Reading a nanobody interface with an S4 domain protein

The starting design is a 118-residue nanobody that rests its CDR loops and part of its framework on a short helix and nearby loops of the target, an S4 domain protein from Eubacteriales. All structures and binding effects here come from computation, not experiment.

Target: MKEVKRVFIDTDFIKLDNLLKLGGIVQTGGQAKVMIQNGEVTLNGYTCEMRNKKIKNGDKVETPNHIIEVYYK

Starting design: EVQLVESGGGLVQPGGSLRLSCAASGYISSIDEMGWYRQAPGKGREFVAAIISSGKTYYADSVKGRFTISRDNSKNTVYLQMNSLRAEDTAVYYCAAFTFGDDSSDYWGQGTQVTVSS

In silico complex, binder last:
Amino acid sequence: MKEVKRVFIDTDFIKLDNLLKLGGIVQTGGQAKVMIQNGEVTLNGYTCEMRNKKIKNGDKVETPNHIIEVYYK
Amino acid sequence: EVQLVESGGGLVQPGGSLRLSCAASGYISSIDEMGWYRQAPGKGREFVAAIISSGKTYYADSVKGRFTISRDNSKNTVYLQMNSLRAEDTAVYYCAAFTFGDDSSDYWGQGTQVTVSS
């Protein structure tokens, strides 16, 4: 069972690699880039390999150990 | 452009030690992060350790206390000291360098094999 993390943004979007850092999934930008490029990240059920993908309110990002739910605050 | 060359891999018994080196050349002043990743057969590249431009270091939980990443004063060579090696550390180890910003780039070495076996 994966841990659910709720991330609140105050902008229209956050880039996927920055979301992974902000959510505490990875410690560095390099780690985020590798995880995404390995196909380990899904956006709304579909694999996303684009580190600069814009993630918006209501999007659901899944990694091997976590589910990230993004909300506008 | 950045080029990375790894060295120091080999065959070692469990509990042993190895020291990996990664020599960077080219436009090295642009590098924001260097690190080590490893890949076992049939898996993606797994994070091992990183050092960022400030000198701060980061480690995967599986290697904390056993592996140490360091950088020489010229900042063109990064090392990975691997102690207390285990069979699960067996992998090809890759040096990586990352630049960030509008023209972000990834640079990878050729990889060096580390095999931990009795």

Numbering runs sequentially along each chain, not by an antibody scheme. The target's helix offers Gly29, Gly30, Gln31, Lys33, Val34 and Gln37, and its loops Gln27, Thr28 and Arg51. The binder meets the helix with CDR3 and framework Tyr37, Phe47 and Trp108, while CDR1 and CDR2 reach the target's Thr28. Each design changes the binder and is compared with the baseline, the best so far.

In CDR3, Phe98 packs against the target's Gly30, Lys33 and Val34, and Phe100 against its Gly29. What happens on changing phenylalanine 98 to aspartate and phenylalanine 100 to tryptophan?

Result: The design ranks far worse, with no reliable pose. A charge probably suits this largely nonpolar patch poorly, though tryptophan may contribute.

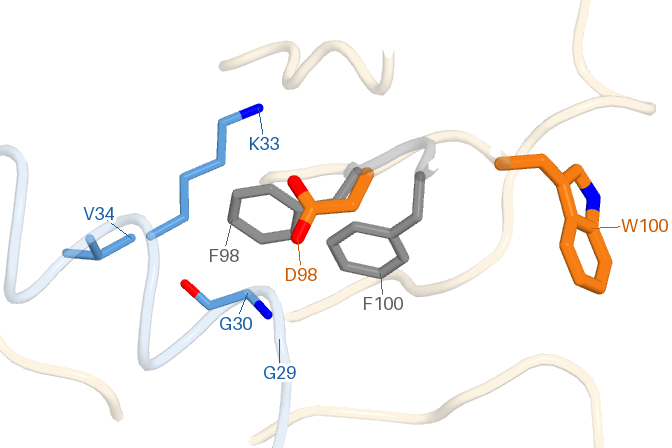
Phenylalanine 98 to aspartate and phenylalanine 100 to tryptophan, overlaid on the earlier pose near the target's Gly29, Gly30, Lys33 and Val34, with old side chains gray, new ones orange and target residues blue. In every panel, a dashed line is a polar contact in that particular model; the text follows the consensus of the predictions, so the two can differ.

CDR2's Tyr58 lies against the target's Gln27 and Thr28, and CDR3's Ser104 hydrogen-bonds to its Arg51. How do tyrosine 58 to leucine and serine 104 to tryptophan fare?

Result: The predicted effect is negative, and the placement uncertain. Losing the ring or adding bulk could be responsible.

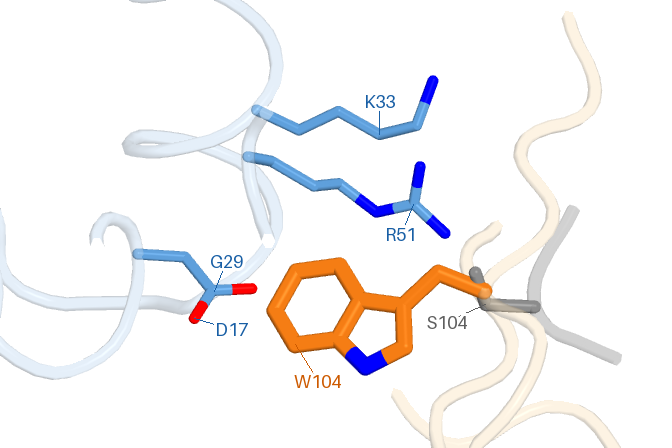
Serine 104 to tryptophan, near the target's Lys33 and Arg51.

The backbone of CDR2's Tyr59 bonds to the target's Gln27, Phe100 covers its Gly29, and Ser104 reaches its Arg51. What about tyrosine 59 to valine, phenylalanine 100 to tyrosine and serine 104 to lysine?

Result: The design ranks about level, so the baseline stays. Tyr100 keeps the packing, while Val59 and Lys104 make no lasting contact, suggesting the old hydrogen bonds add little.

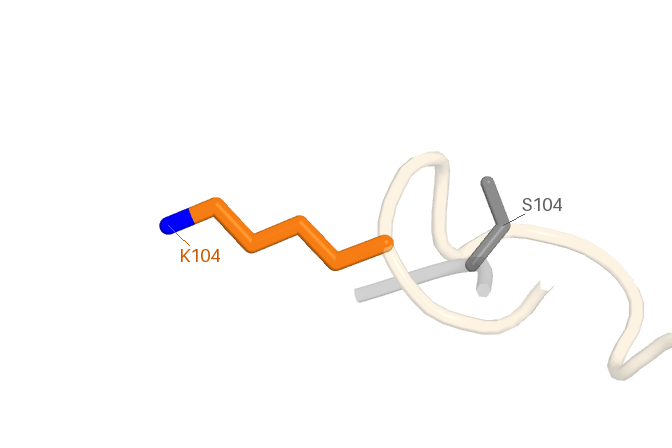
Serine 104 to lysine, with the old binder overlaid on the new pose and no target residue near enough to draw.

CDR1's Glu33 hydrogen-bonds to the target's Thr28 and Gly30 backbone, Tyr58 also touches that threonine, and Ser104 meets the target's Arg51. What follows from glutamate 33 to aspartate, tyrosine 58 to arginine and serine 104 to alanine?

Result: The design is predicted to bind far worse and has no dependable pose. The shorter aspartate may not reach its partners, but the changes cannot be separated.

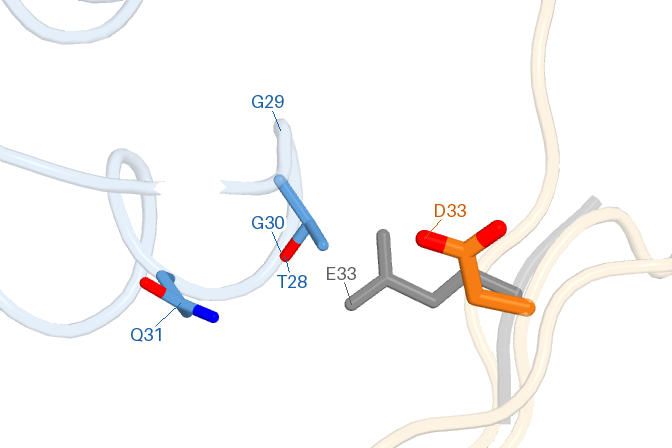
Glutamate 33 to aspartate, overlaid on the earlier pose near the target's Thr28 and Gly30.

Phe98 sits on the target's helix, and CDR3's Ser105 grazes the target's Lys33. What do phenylalanine 98 to glutamate and serine 105 to glutamate do?

Result: This scores far below the baseline, without a trustworthy pose. A nearby lysine apparently cannot compensate for replacing nonpolar packing with charge.

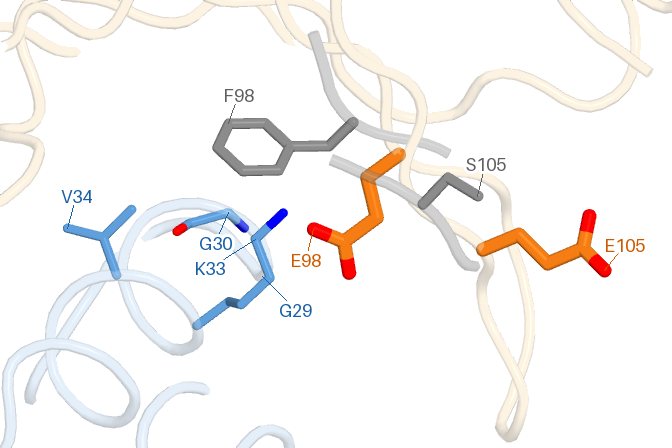
Phenylalanine 98 to glutamate and serine 105 to glutamate, near the target's Gly30, Lys33 and Val34.

CDR2's Ala50 brushes the target's Thr28, which Tyr58 also contacts. How does the design respond to alanine 50 to tyrosine and tyrosine 58 to tryptophan?

Result: It ranks far worse, and its position is unresolved. The larger side chains may crowd the target's loop.

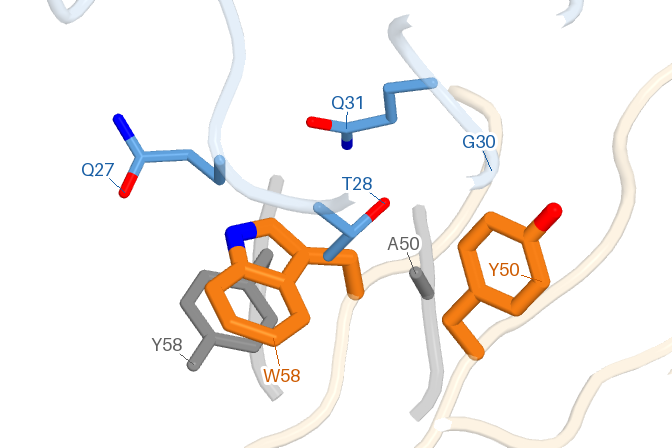
Alanine 50 to tyrosine and tyrosine 58 to tryptophan, near the target's Gln27, Thr28 and Gln31.

Phe98 and Phe100 cover the helix, while CDR3's Asp106 forms a salt bridge with the target's Lys33 and a hydrogen bond with its Gln37. What about phenylalanine 98 to tyrosine, phenylalanine 100 to tryptophan and aspartate 106 to glutamate?

Result: The predicted effect is strongly negative, with no secure pose. Each change preserves the chemical family but adds size, perhaps too much in combination.

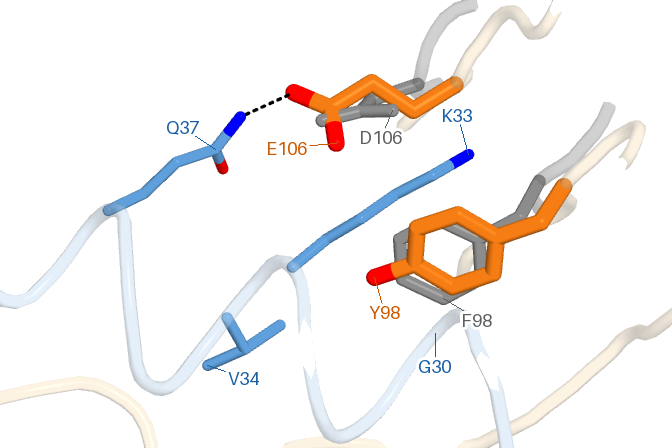
Phenylalanine 98 to tyrosine and aspartate 106 to glutamate, near the target's Lys33, Val34 and Gln37.

Phe100, Ser104 and Ser105 touch the target's Gly29, Arg51 and, lightly, Lys33. What comes of phenylalanine 100 to leucine, serine 104 to aspartate and serine 105 to lysine?

Result: The design is predicted to bind better and becomes the baseline. Asp104 forms salt bridges with the target's Lys33 and Arg51 and hydrogen bonds with its Asn52 and, through backbone, Arg51. This plausibly outweighs sitting near the target's negative Asp17 and losing Asp106's bonds. Leu100 and Lys105 make no consistent contact.

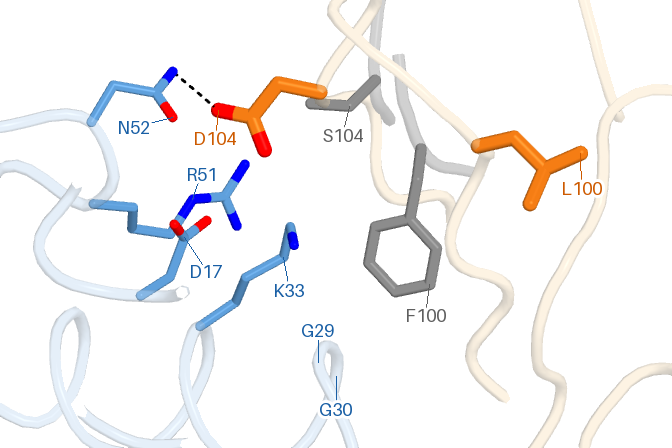
Serine 104 to aspartate and phenylalanine 100 to leucine, near the target's Asp17, Gly29, Lys33, Arg51 and Asn52.

Tyr58 touches the target's Gln27 and Thr28, Phe98 its Gly30 and Val34, and Asp104 its Lys33 and Arg51. How do tyrosine 58 to arginine, phenylalanine 98 to methionine and aspartate 104 to tyrosine compare?

Result: They score far below the baseline, leaving the pose in doubt. Removing the acid and both rings probably disturbs too much of the interface.

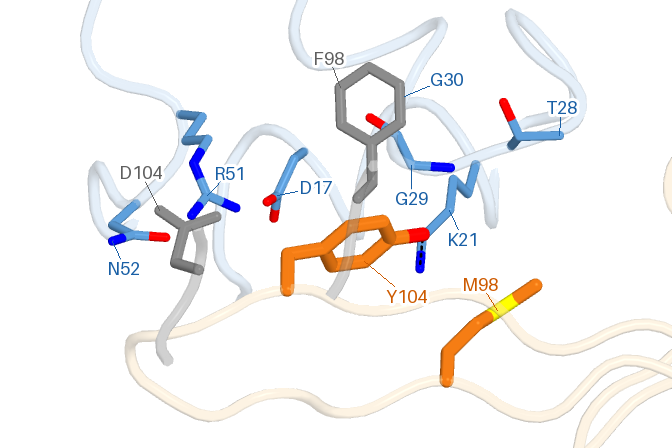
Aspartate 104 to tyrosine and phenylalanine 98 to methionine, near the target's Gly30, Arg51 and Asn52.

Neither Tyr59 nor CDR3's Thr99 now holds a steady contact. What happens with tyrosine 59 to asparagine and threonine 99 to lysine?

Result: The design ranks better, and both changes carry forward. Asn59 restores the backbone bond to the target's Gln27, while Lys99 only skims its Lys33. Leu100 settles on the target's Gly29, and Asp106 regains its salt bridge. Asp104 leaves the target's Asp17, giving up its hydrogen bonds. The benefit may come largely from this resettling.

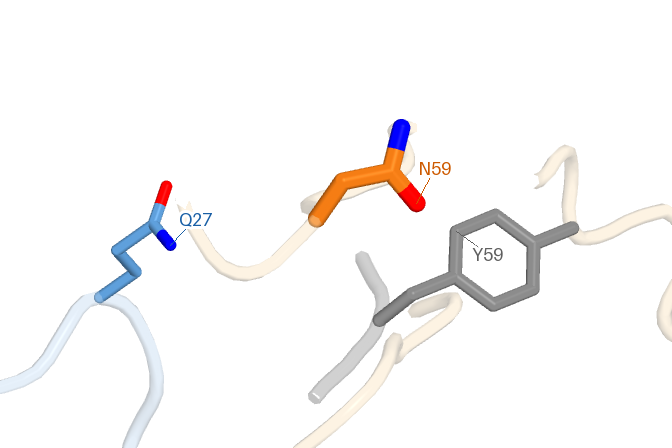
Tyrosine 59 to asparagine, near the target's Gln27.

Phe98 covers the target's Gly30 and Val34, while Leu100 touches its Gly29 and makes a backbone bond to its Arg51. What about phenylalanine 98 to alanine and leucine 100 to tyrosine?

Result: This is predicted to bind far worse, with no convincing pose. Tyr100 was tolerated earlier, so alanine may be too small to cover the helix.

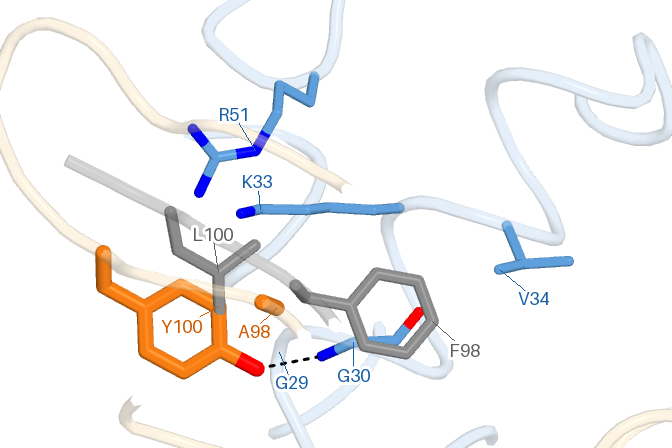
Leucine 100 to tyrosine and phenylalanine 98 to alanine, near the target's Gly29, Gly30, Val34 and Arg51.

Beside Phe98 on the helix, Lys99 grazes the target's Lys33 and Asp106 pairs with it. How do phenylalanine 98 to leucine, lysine 99 to arginine and aspartate 106 to glutamate fare?

Result: The design ranks worse. Leu98 keeps the packing, Arg99 makes a backbone bond to the target's Lys33, and Glu106 touches its Lys33, Val34 and Gln37. Neither Asp104 nor Glu106 forms a salt bridge with that lysine, a possible cause.

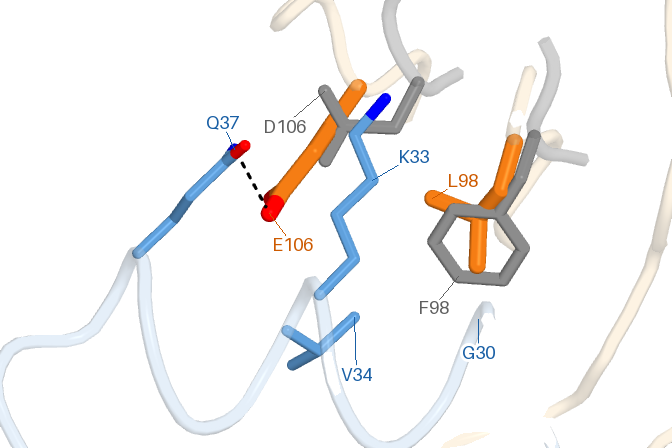
Aspartate 106 to glutamate and phenylalanine 98 to leucine, near the target's Lys33, Val34 and Gln37.

Phe98, Lys99 and Leu100 line the target's helix from Gly29 to Val34. What follows from phenylalanine 98 to tryptophan, lysine 99 to isoleucine and leucine 100 to valine?

Result: The predicted effect is roughly neutral, and the baseline stands. Trp98 extends its packing to the target's Lys33, while Ile99 and Val100 lack stable contacts. The acids lose their salt bridges to that lysine, but Asp106 gains one with the target's Arg51. Gains and losses may cancel.

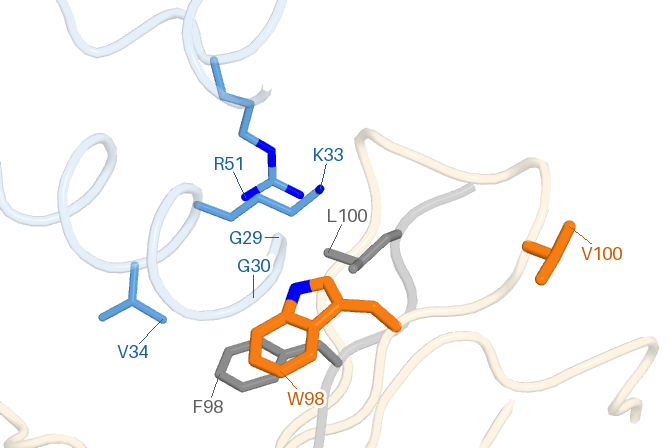
Phenylalanine 98 to tryptophan and leucine 100 to valine, near the target's Gly29, Gly30, Lys33 and Val34.

Tyr58 rests on the target's Gln27 and Thr28, CDR3's Gly101 brushes its Arg51, and Asp104 bridges its Lys33 and Arg51. What do tyrosine 58 to aspartate, glycine 101 to leucine and aspartate 104 to arginine do?

Result: The design scores below the baseline. Asp58 touches the target's Gln27 and hydrogen-bonds to its Gln31, but Leu101 and Arg104 find no steady partner. Reversing the charge likely costs more than the binder's Asp103 recovers by pairing with the target's Arg51.

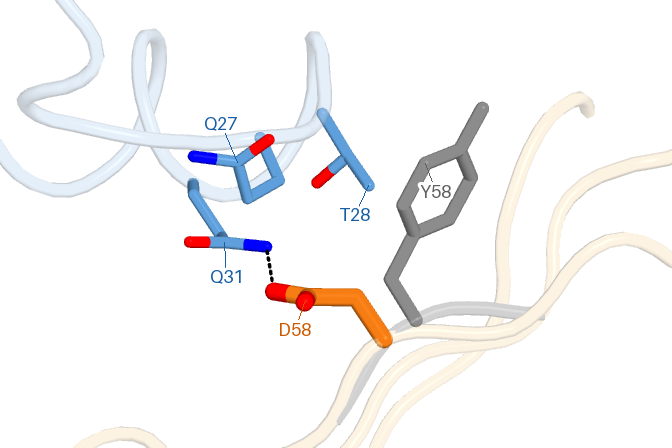
Tyrosine 58 to aspartate, near the target's Gln27, Thr28 and Gln31.

CDR1's Ile28 has no regular contact, and Asp106 packs and pairs with the target's Lys33. What about isoleucine 28 to threonine and aspartate 106 to serine?

Result: The predicted effect is positive, making this the baseline. The binder's Thr28 also lacks steady contact, while Ser106 hydrogen-bonds to the target's Lys33. With Asp104 supplying charge, a small polar neighbor may suffice, though the contacts do not clearly explain the gain.

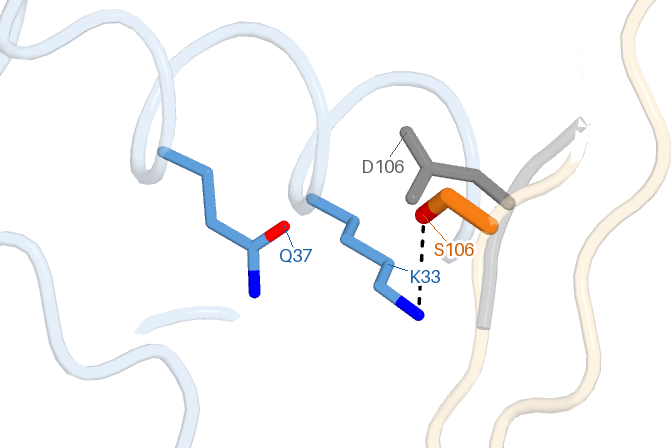
Aspartate 106 to serine, near the target's Lys33 and Gln37.

Tyr58 still meets the target's Gln27 and Thr28, and Phe98 its Gly30 and Val34. How do tyrosine 58 to alanine and phenylalanine 98 to valine compare?

Result: The design ranks about the same and is not kept. Ala58 touches the target's Gln27, and Val98 its Gly30 and Lys33. Asp104 loses its salt bridges, but new packing by the binder's Glu33 and Ile52 may compensate.

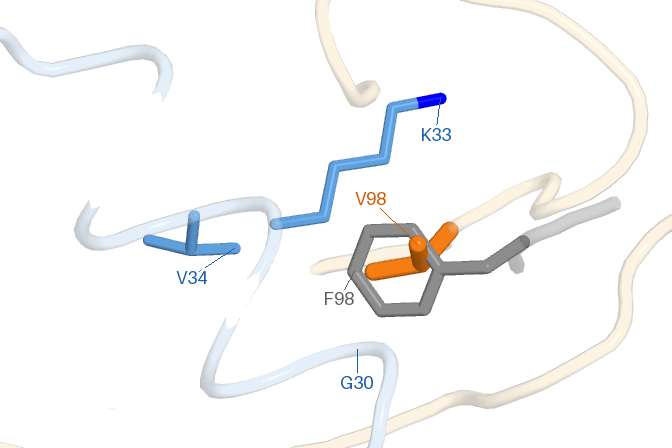
Phenylalanine 98 to valine, near the target's Gly30, Lys33 and Val34.

Ala50 and Tyr58 adjoin the target's Thr28, and Phe98 lies on its helix. What happens with alanine 50 to leucine, tyrosine 58 to phenylalanine and phenylalanine 98 to leucine?

Result: The design is predicted to bind far worse. Phe58 and Leu98 preserve their packing, Leu50 presses on the target's Gln31, and Asp104's salt bridges disappear. Added bulk at 50 may shift the fit, since the previous design lost those bridges without penalty.

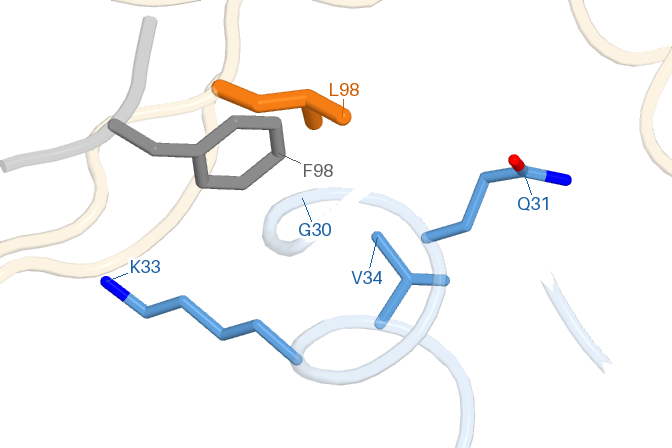
Phenylalanine 98 to leucine, near the target's Gly30, Gln31, Lys33 and Val34.

The best design carries Thr28, Asn59, Lys99, Leu100, Asp104, Lys105 and Ser106. It ranks far better than the start, with a confidently predicted interface.

Final design: EVQLVESGGGLVQPGGSLRLSCAASGYTSSIDEMGWYRQAPGKGREFVAAIISSGKTYNADSVKGRFTISRDNSKNTVYLQMNSLRAEDTAVYYCAAFKLGDDDKSYWGQGTQVTVSS

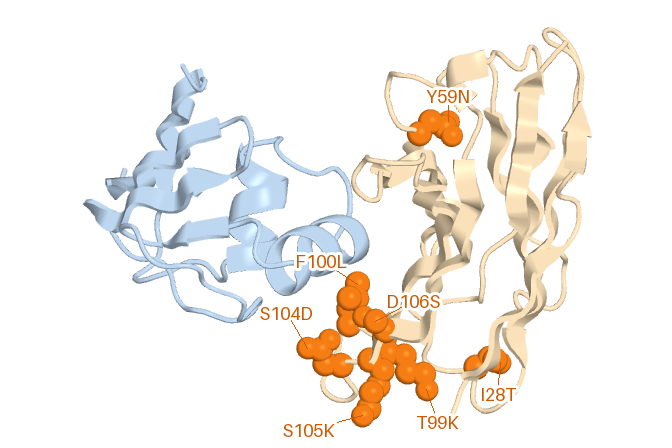
The final complex, with the target pale blue, the binder pale orange and changed side chains as orange spheres.

No change was tested alone, so the lessons are inferences. The predictions favor nonpolar cover for the target's helix: binder Phe98 over Gly30 and Val34, Leu100 over Gly29, and framework Tyr37, Phe47 and Trp108 alongside. Tryptophan and valine at 98 each appear in a design that holds level, but leucine and methionine only in ones that fall. Near the target's Gln27 and Thr28, the predictions favor keeping the binder's Glu33, a small Ala50, Tyr58 and the backbone bond from Asn59, although Ala58 can be tolerated. For the target's Lys33 and Arg51, they favor aspartate at 104, supported by serine at 106 and backbone bonds from 99 and 105. They disfavor acids, alanine or tyrosine at 98, bulk at 50, tryptophan at 100, glutamate at 106, and large aromatics or arginine at 104.